# Interface mutations in a minibinder against a DUF7659 family protein

The target was a DUF7659 family protein from Staphylococcus pseudintermedius.

Target sequence: MENTKTYTEFKEEQRQKFEALPIQYFLSENIETICKKMEVASPKDLIKIGGFGVMKKSDKYLINNYLLDKQKEFQKLMQSDEFALNAFKYELANHEFVITYDYEDALDALELEYSELDSRLLNLLKKAKEQYLKEFDEYSY

Starting binder sequence: MTKEDVYYLLRRVVEAVREERPDYDNEEILELLEEAADEWDESDIDSGEYDFPDEEVFAIAKRVLNE

A model of the two together, with the target as the first chain:
Amino acid sequence: MENTKTYTEFKEEQRQKFEALPIQYFLSENIETICKKMEVASPKDLIKIGGFGVMKKSDKYLINNYLLDKQKEFQKLMQSDEFALNAFKYELANHEFVITYDYEDALDALELEYSELDSRLLNLLKKAKEQYLKEFDEYSY
Amino acid sequence: MTKEDVYYLLRRVVEAVREERPDYDNEEILELLEEAADEWDESDIDSGEYDFPDEEVFAIAKRVLNE
Repeated sequence: MENTKTYTEFKEEQRQKFEALPIQYFLSENIETICKKMEVASPKDLIKIGGFGVMKKSDKYLINNYLLDKQKEFQKLMQSDEFALNAFKYELANHEFVITYDYEDALDALELEYSELDSRLLNLLKKAKEQYLKEFDEYSY
Repeated sequence: MTKEDVYYLLRRVVEAVREERPDYDNEEILELLEEAADEWDESDIDSGEYDFPDEEVFAIAKRVLNE
């Protein structure tokens, strides 16, 4: 079962799981109205999510489980060289590595640190870079 | 929580604003979001560990608006 999913498929599945969380958003509404709509007695029963989102504190375990499950599945999928290579290539392209020659934004998107990569992942990252730059040069001509 | 999760939330927010305010251009939408963020910063709702700095939220919102 592991190693059959692509990085793009993984991202789409995580988007759907995130959007299923009981997060609501409110623009320019007073706190009493928000509490009524969220069915809570006090704003202390709510937490802010990502700028404009709000969730009940009693539902916090759902977002915690989402984040833990996402990390566990990603770590498992990264055991596949093909998955890891495609993930690195995707994020190098998405963060315009060809301009900066800096891994930081791509690795940040994957919640990774350069200094924490083992030799296998470091080699895959360098391979992804080489493939991305070769493909970019071919496309640019 | 990652920037990609915030991006998906902001896509929903921008889509809703565009449906309610179809005459607004991107700058007017961004101004509305900035005003809403000021009200959120002053609210009694707890920030917790899933809130993001306004700078990052607005950078992502601009990305959404330009798509």

Binding was never measured, and all structures and outcomes described here are computational predictions.

## The first helix and the long loop

Against the starting design, the candidate carrying Asp5Glu, Tyr8Trp and Ser47Pro likely won on binding. In the binder's first helix, Tyr8 had rested against target Arg15, whereas Trp8 also reached Gln14 and Phe18. Glu5 kept the aspartate's contacts with target Phe18, Tyr66 and Lys70, and loop residue 47 still only grazed target Lys48. The broader indole ring was a plausible source of the gain, although it was not tested alone. All three mutations were carried forward.

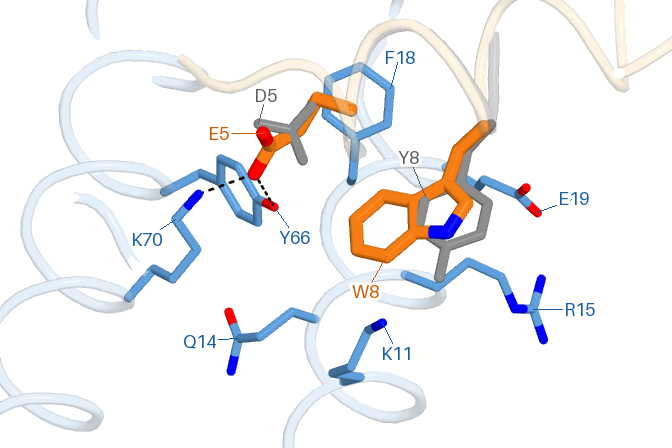
Asp5Glu and Tyr8Trp near target Gln14, Arg15, Phe18, Tyr66 and Lys70, with old side chains gray, new ones orange and target residues blue. Dashes in these pictures mark polar contacts in a single prediction; the text follows the consensus of the predictions, so the two can differ.

When Glu5Met, Asp44Val and Glu49Asp were introduced, the predicted complex was weaker than with the best design so far, and they were discarded. Met5 still lay against target Phe18 and Tyr66 but lost the hydrogen bond to Tyr66 and the salt bridge to Lys70. Both loop mutations preserved their contacts, which suggested that the missing carboxylate at position 5 mattered.

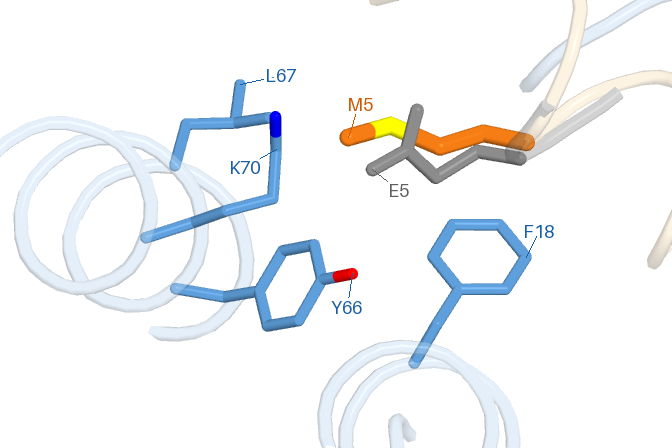
Glu5Met beside target Phe18, Tyr66, Leu67 and Lys70.

The binder bearing Arg11Tyr, Leu32Thr and Glu49Tyr was predicted to engage the target less tightly than the best design so far and was set aside. Tyr11 removed a positive charge near target Arg15, but neither it nor Thr32 made a lasting contact. In the loop, Tyr49 replaced a salt bridge to target Lys60 with simple packing, a loss that may have outweighed any relief from repulsion.

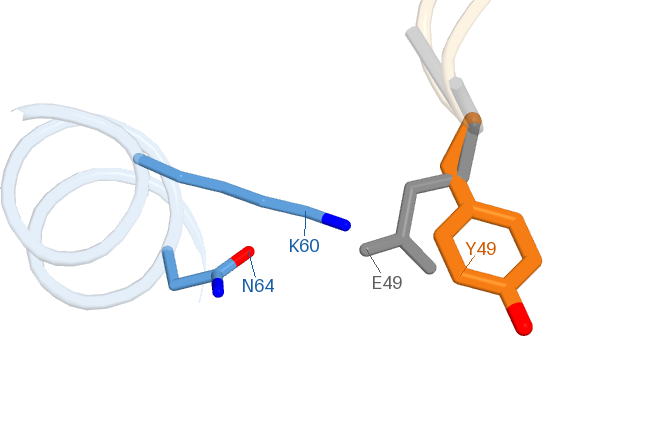
Glu49Tyr beside target Lys60 and Asn64.

## The two helices at the interface

Incorporating Trp40Tyr left the predicted affinity essentially unaltered, so tryptophan stayed. From the binder's second helix, Trp40 had touched target Phe26, Lys48, Phe52, Gly53 and Val54. Tyrosine held on to Lys48, Phe52 and Val54 and hydrogen-bonded to the Phe26 backbone, perhaps compensating for its smaller ring in this setting.

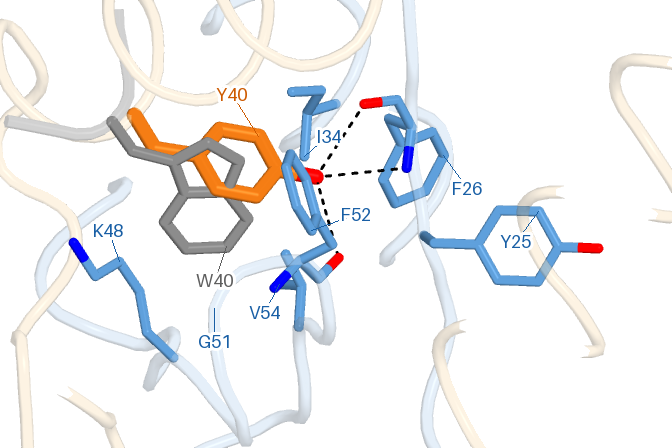
Trp40Tyr among target Phe26, Lys48, Phe52 and Val54.

Against the best design so far, the combination of Glu4Asp, Leu9Met and Arg11Lys likely tied on binding and was not retained. Leu9 had contacted target Tyr25, and the flexible methionine added Phe18, Ile49 and Gly50. Asp4 kept the salt bridge to target Lys11 but sat near the like-charged Glu91, while Lys11 of the binder had no steady partner. Gains and penalties may have cancelled.

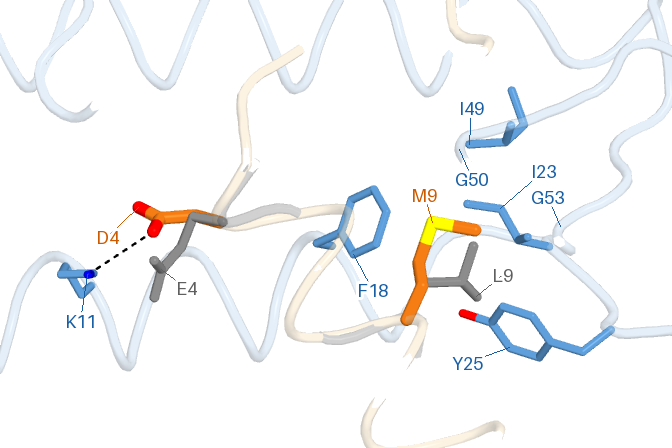
Leu9Met and Glu4Asp with target Lys11, Phe18, Tyr25, Ile49 and Gly50.

## The long loop and its helical neighbours

When Glu4Tyr, Pro47Glu and Tyr50Val were introduced, the modelled complex was weaker, and the candidate was dropped. Binder Tyr50 had nestled among target Ile47, Ile49, Lys60, Ile63 and Leu67, with a hydrogen bond to Asn64 and a backbone hydrogen bond to Gly50. Valine retained only the Ile49 contact. Tyr4 traded a salt bridge for hydrogen bonds to target Lys11, Glu91 and Asn94, and Glu47 paired with target Lys48, but these apparently could not repay the vacated pocket.

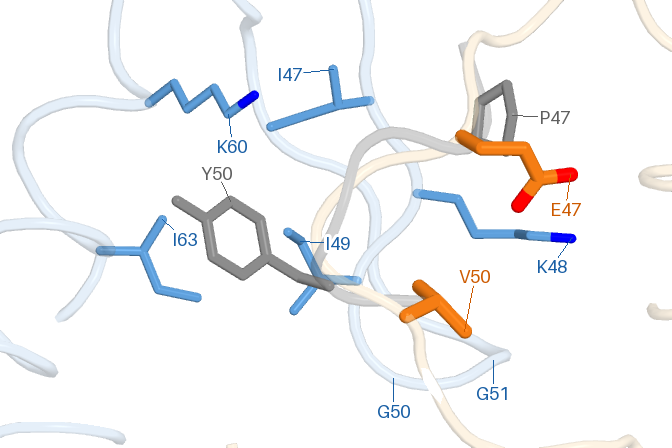
Tyr50Val and Pro47Glu near target Ile47, Lys48, Ile49, Lys60 and Ile63.

The binder bearing Asp44Glu was expected to engage the target about as tightly as the best design so far, which remained in place. Either side chain leaned on target Pro43, so the extra methylene appeared to offer nothing new.

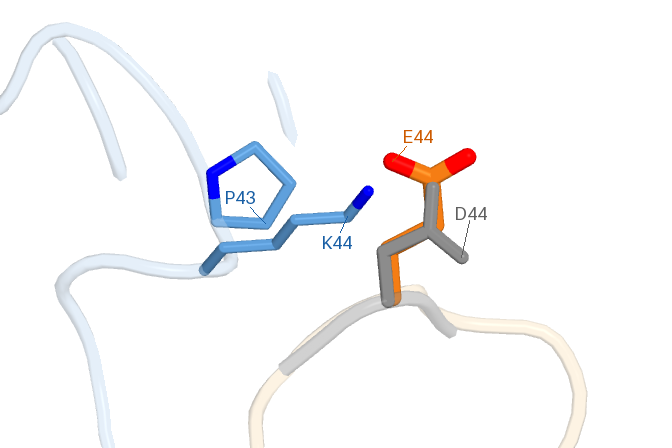
Asp44Glu beside target Pro43 and Lys44.

Incorporating Leu10Tyr, Glu39Met and Asp46Glu reduced the computed affinity, and none was kept. Tyr10 added hydrogen bonds to the target backbone at Gly50 and Phe52, and residue 39 switched from target Phe26 to Ile34. In the loop, Glu46 preserved the salt bridge to target Lys57 and backbone pairing with Lys48, but lost the pairing with Leu46 and the contact with Ile47. The longer acid may have fitted this target strand less well.

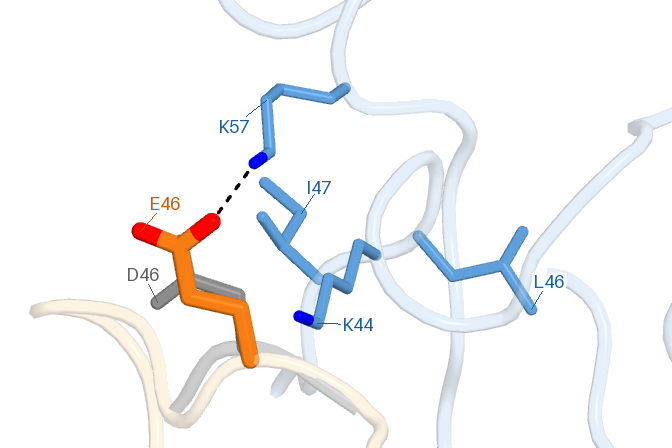
Asp46Glu beside target Lys44, Leu46, Ile47 and Lys57.

Against the best design so far, the candidate with Trp8Phe, Ala16Glu and Val64Ile likely lost on binding and was discarded. Phe8 still covered target Arg15 and Phe18 but no longer reached Gln14, consistent with a preference for the larger ring. Glu16 only brushed target Tyr25 and Ile64 made no stable contact, although a cost from either could not be excluded.

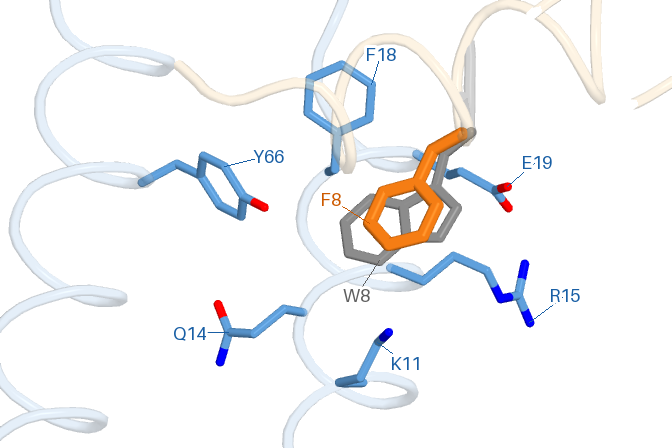
Trp8Phe near target Gln14, Arg15 and Phe18.

When Thr2Trp, Val6Ser and Asp46Val were introduced, the predicted complex was far weaker, and the mutations were rejected. Val46 lost the salt bridge to target Lys57 as well as the Leu46 backbone bond and Ile47 contact. Near the binder's N terminus, residue 2 left target Glu111 for Ile63 and Leu67, binder Met1 left target Ile49, and Ser6 remained marginal. Disruption in both regions could have contributed to the large decline.

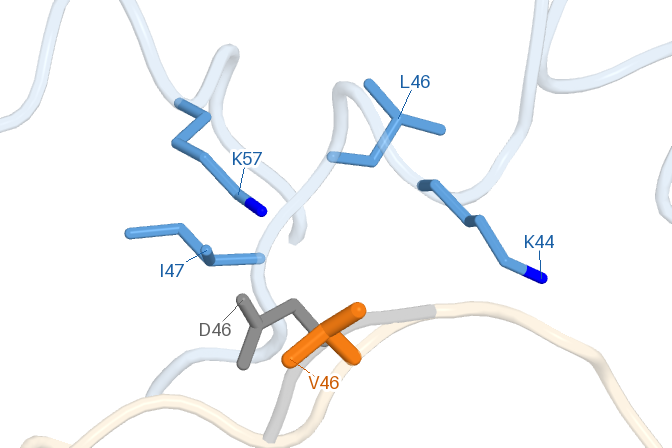
Asp46Val beside target Lys44, Leu46, Ile47 and Lys57.

The binder bearing Tyr50Asp was predicted to engage the target less tightly than the best design so far, so tyrosine was retained. Aspartate kept the backbone bond to target Gly50 and a contact with Ile63, but gave up Ile47, Ile49, Lys60, Leu67 and the hydrogen bond to Asn64. This single mutation supported the inference that the largely hydrophobic pocket suited a big ring with a polar tip.

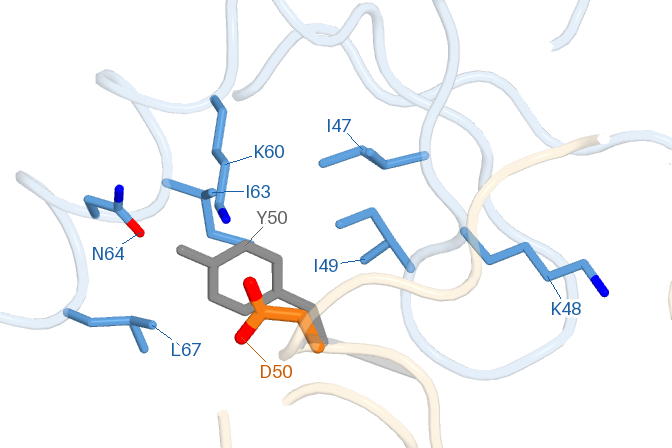
Tyr50Asp among target Ile47, Ile49, Lys60, Ile63, Asn64 and Leu67.

Incorporating Ile45Gly made little difference to the predicted affinity, and isoleucine stayed. Binder Ile45 had contacted target Ile31, Leu46, Ile47 and Lys48, whereas glycine merely skimmed Pro43 and Leu46. Other contacts shifted in both directions and did not clearly explain why losing so much packing was tolerated.

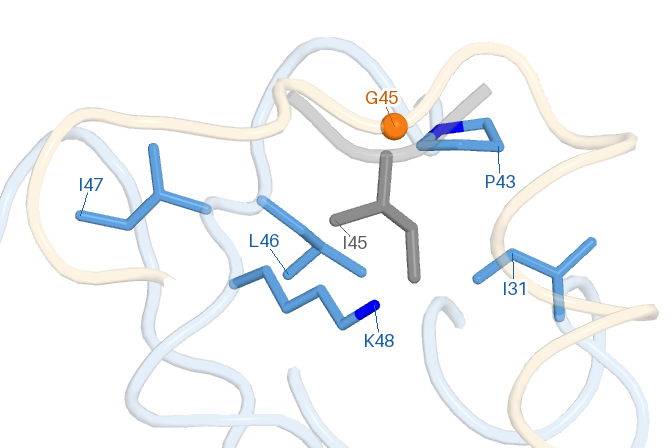
Ile45Gly near target Ile31, Leu46, Ile47 and Lys48.

## The surface around target Gly50 and Phe52

Against the best design so far, Leu9Thr likely won on binding, and it was carried forward. In the first helix, Thr9 kept leucine's contact with target Tyr25 and added Gly50, while binder Val6, Val13 and Val17 gained target Gly50, Phe52 and Phe26, respectively. Binder Trp40 lost target Phe26 and its bond to Lys48, and now met Ile31, Ile34 and the Glu29 backbone. Because methionine had also reached Gly50 in a candidate that only tied, the benefit may have come from the smaller residue letting the helices settle differently.

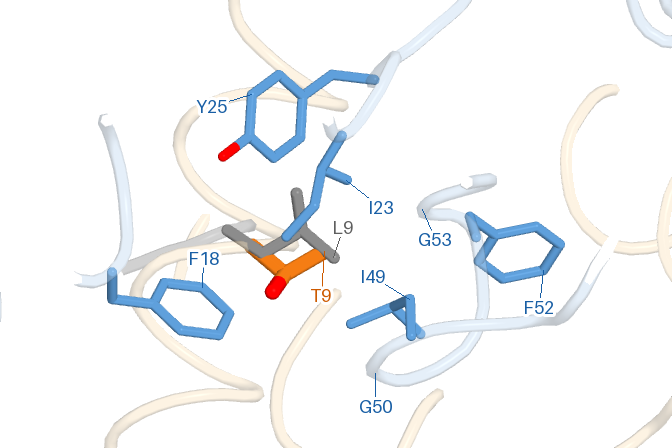
Leu9Thr near target Phe18, Tyr25, Gly50 and Phe52.

When Met1Leu, Thr9Val and Trp40Tyr were introduced into this new best design, the modelled complex was much weaker, and they were dropped. Leu1 only grazed target Ile49 and Leu67, against which methionine had rested. Val9 kept target Tyr25 and Gly50 and added Phe18, while Tyr40 lost Ile31 and Ile34 and bonded to the backbone of Phe26 instead of Glu29. The penalty could not be assigned to any one mutation.

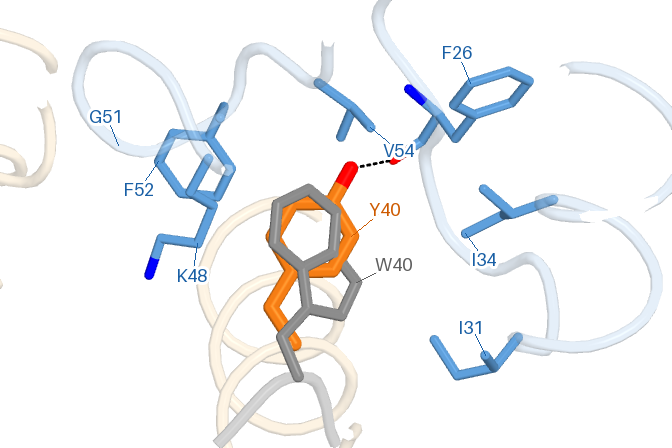
Trp40Tyr among target Phe26, Ile31, Ile34 and Phe52.

The binder bearing Val6Ala, Glu34Arg and Trp40Tyr was expected to engage the target less tightly than the best design so far and was not adopted. The shorter Ala6 scarcely reached target Gly50, and position 34 had no steady partner with either charge. Tyr40 again lacked tryptophan's contacts with target Glu29, Ile31 and Ile34, so a poorer fit of both helices was a possible cause.

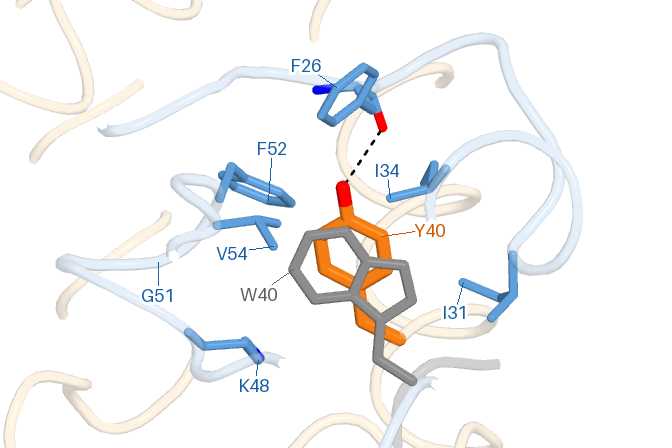
Trp40Tyr with target Ile31, Ile34, Lys48, Phe52 and Val54.

## Aromatic and polar contacts across the site

Incorporating Glu5Phe sharply reduced the predicted affinity, and glutamate was kept. Phe5 lay against target Phe18, Tyr66, Leu67 and Lys70 but, like methionine earlier, formed neither the hydrogen bond to Tyr66 nor the salt bridge to Lys70. With no accompanying mutation, this result argued more directly that hydrophobic packing could not substitute for the carboxylate.

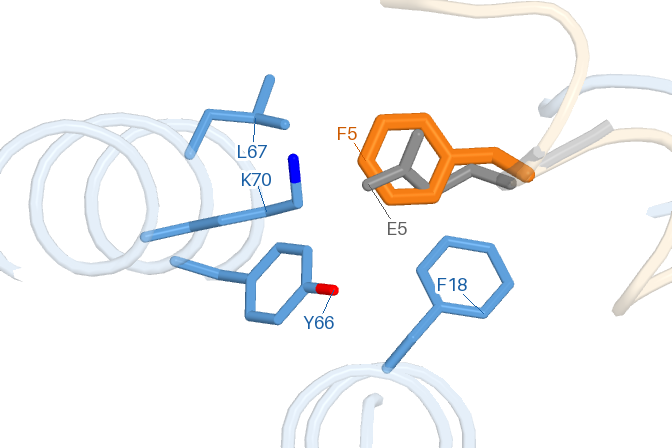
Glu5Phe beside target Phe18, Tyr66, Leu67 and Lys70.

Against the best design so far, the combination of Glu39Arg, Asp41Trp and Tyr50Met likely lost on binding by a wide margin and was rejected. In the second helix, Arg39 exchanged hydrogen bonds with target Asn30 and the Ile31 backbone for bonding to the Leu27 backbone, and Trp41 forfeited a salt bridge to target Lys48. Met50 kept target Ile49, Gly50 and Ile63 but missed the rest of the pocket, including Asn64. All three losses probably contributed.

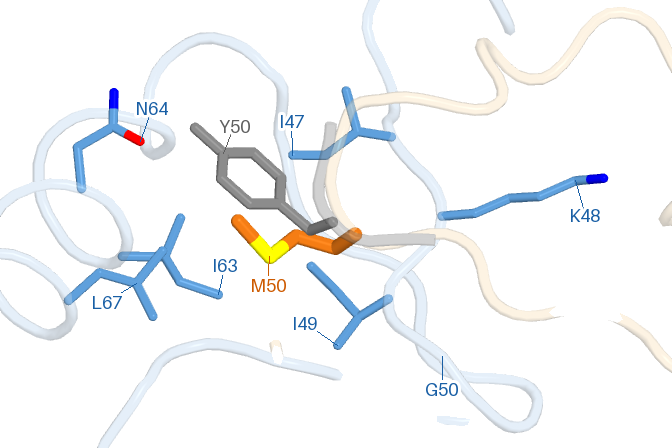
Tyr50Met among target Ile47, Ile49, Gly50, Ile63, Asn64 and Leu67.

When Trp40Tyr was introduced alone into the Thr9 design, the predicted complex was weaker, and tryptophan remained. Tyr40 touched target Ile31, Ile34, Lys48, Phe52 and Val54 as tryptophan had, but its hydrogen bond moved from the Glu29 backbone to that of Phe26. Binder Thr9, Val17 and Arg21 also lost target Gly50, Phe26 and Glu29, respectively. The same mutation had been neutral alongside Leu9, suggesting that the arrangement adopted with Thr9 depended more on the indole.

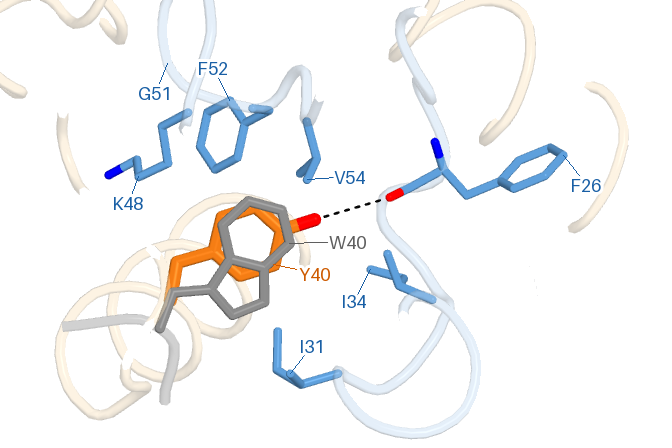
Trp40Tyr surrounded by target Phe26, Ile31, Ile34, Lys48, Phe52 and Val54.

## The interface as a whole

The best design overall carried Asp5Glu, Tyr8Trp, Leu9Thr and Ser47Pro. It was predicted to bind far better than the starting design, and its interface was modelled with confidence.

Final binder sequence: MTKEEVYWTLRRVVEAVREERPDYDNEEILELLEEAADEWDESDIDPGEYDFPDEEVFAIAKRVLNE

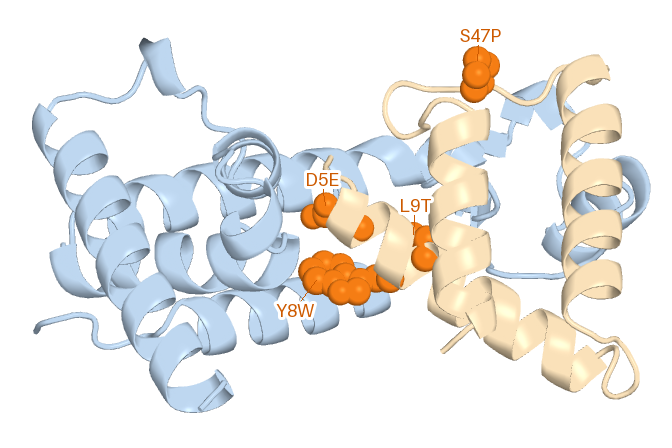
The whole final complex, with the target pale blue, the binder pale orange and side chains that differ from the start as orange spheres.

On the evidence of single mutations, the predictions favored an acid at binder position 5 for target Tyr66 and Lys70, threonine over leucine at position 9, and tyrosine at position 50 to fill the pocket beside target Asn64. With Thr9 present, they also favored tryptophan at position 40, against target Ile31, Ile34 and Phe52 and bonded to the Glu29 backbone. Combined mutations gave less certain support to a broad indole at position 8, a short aspartate at position 46 beside the target strand and Lys57, and acids at positions 41 and 49 facing target Lys48 and Lys60.

Binder positions 44 and 45 tolerated the single mutations tried there. The changes to avoid, according to the predictions, were replacing salt-bridging acids with hydrophobic residues, particularly at position 5, and shrinking the aromatic side chains at positions 40, 50 and probably 8.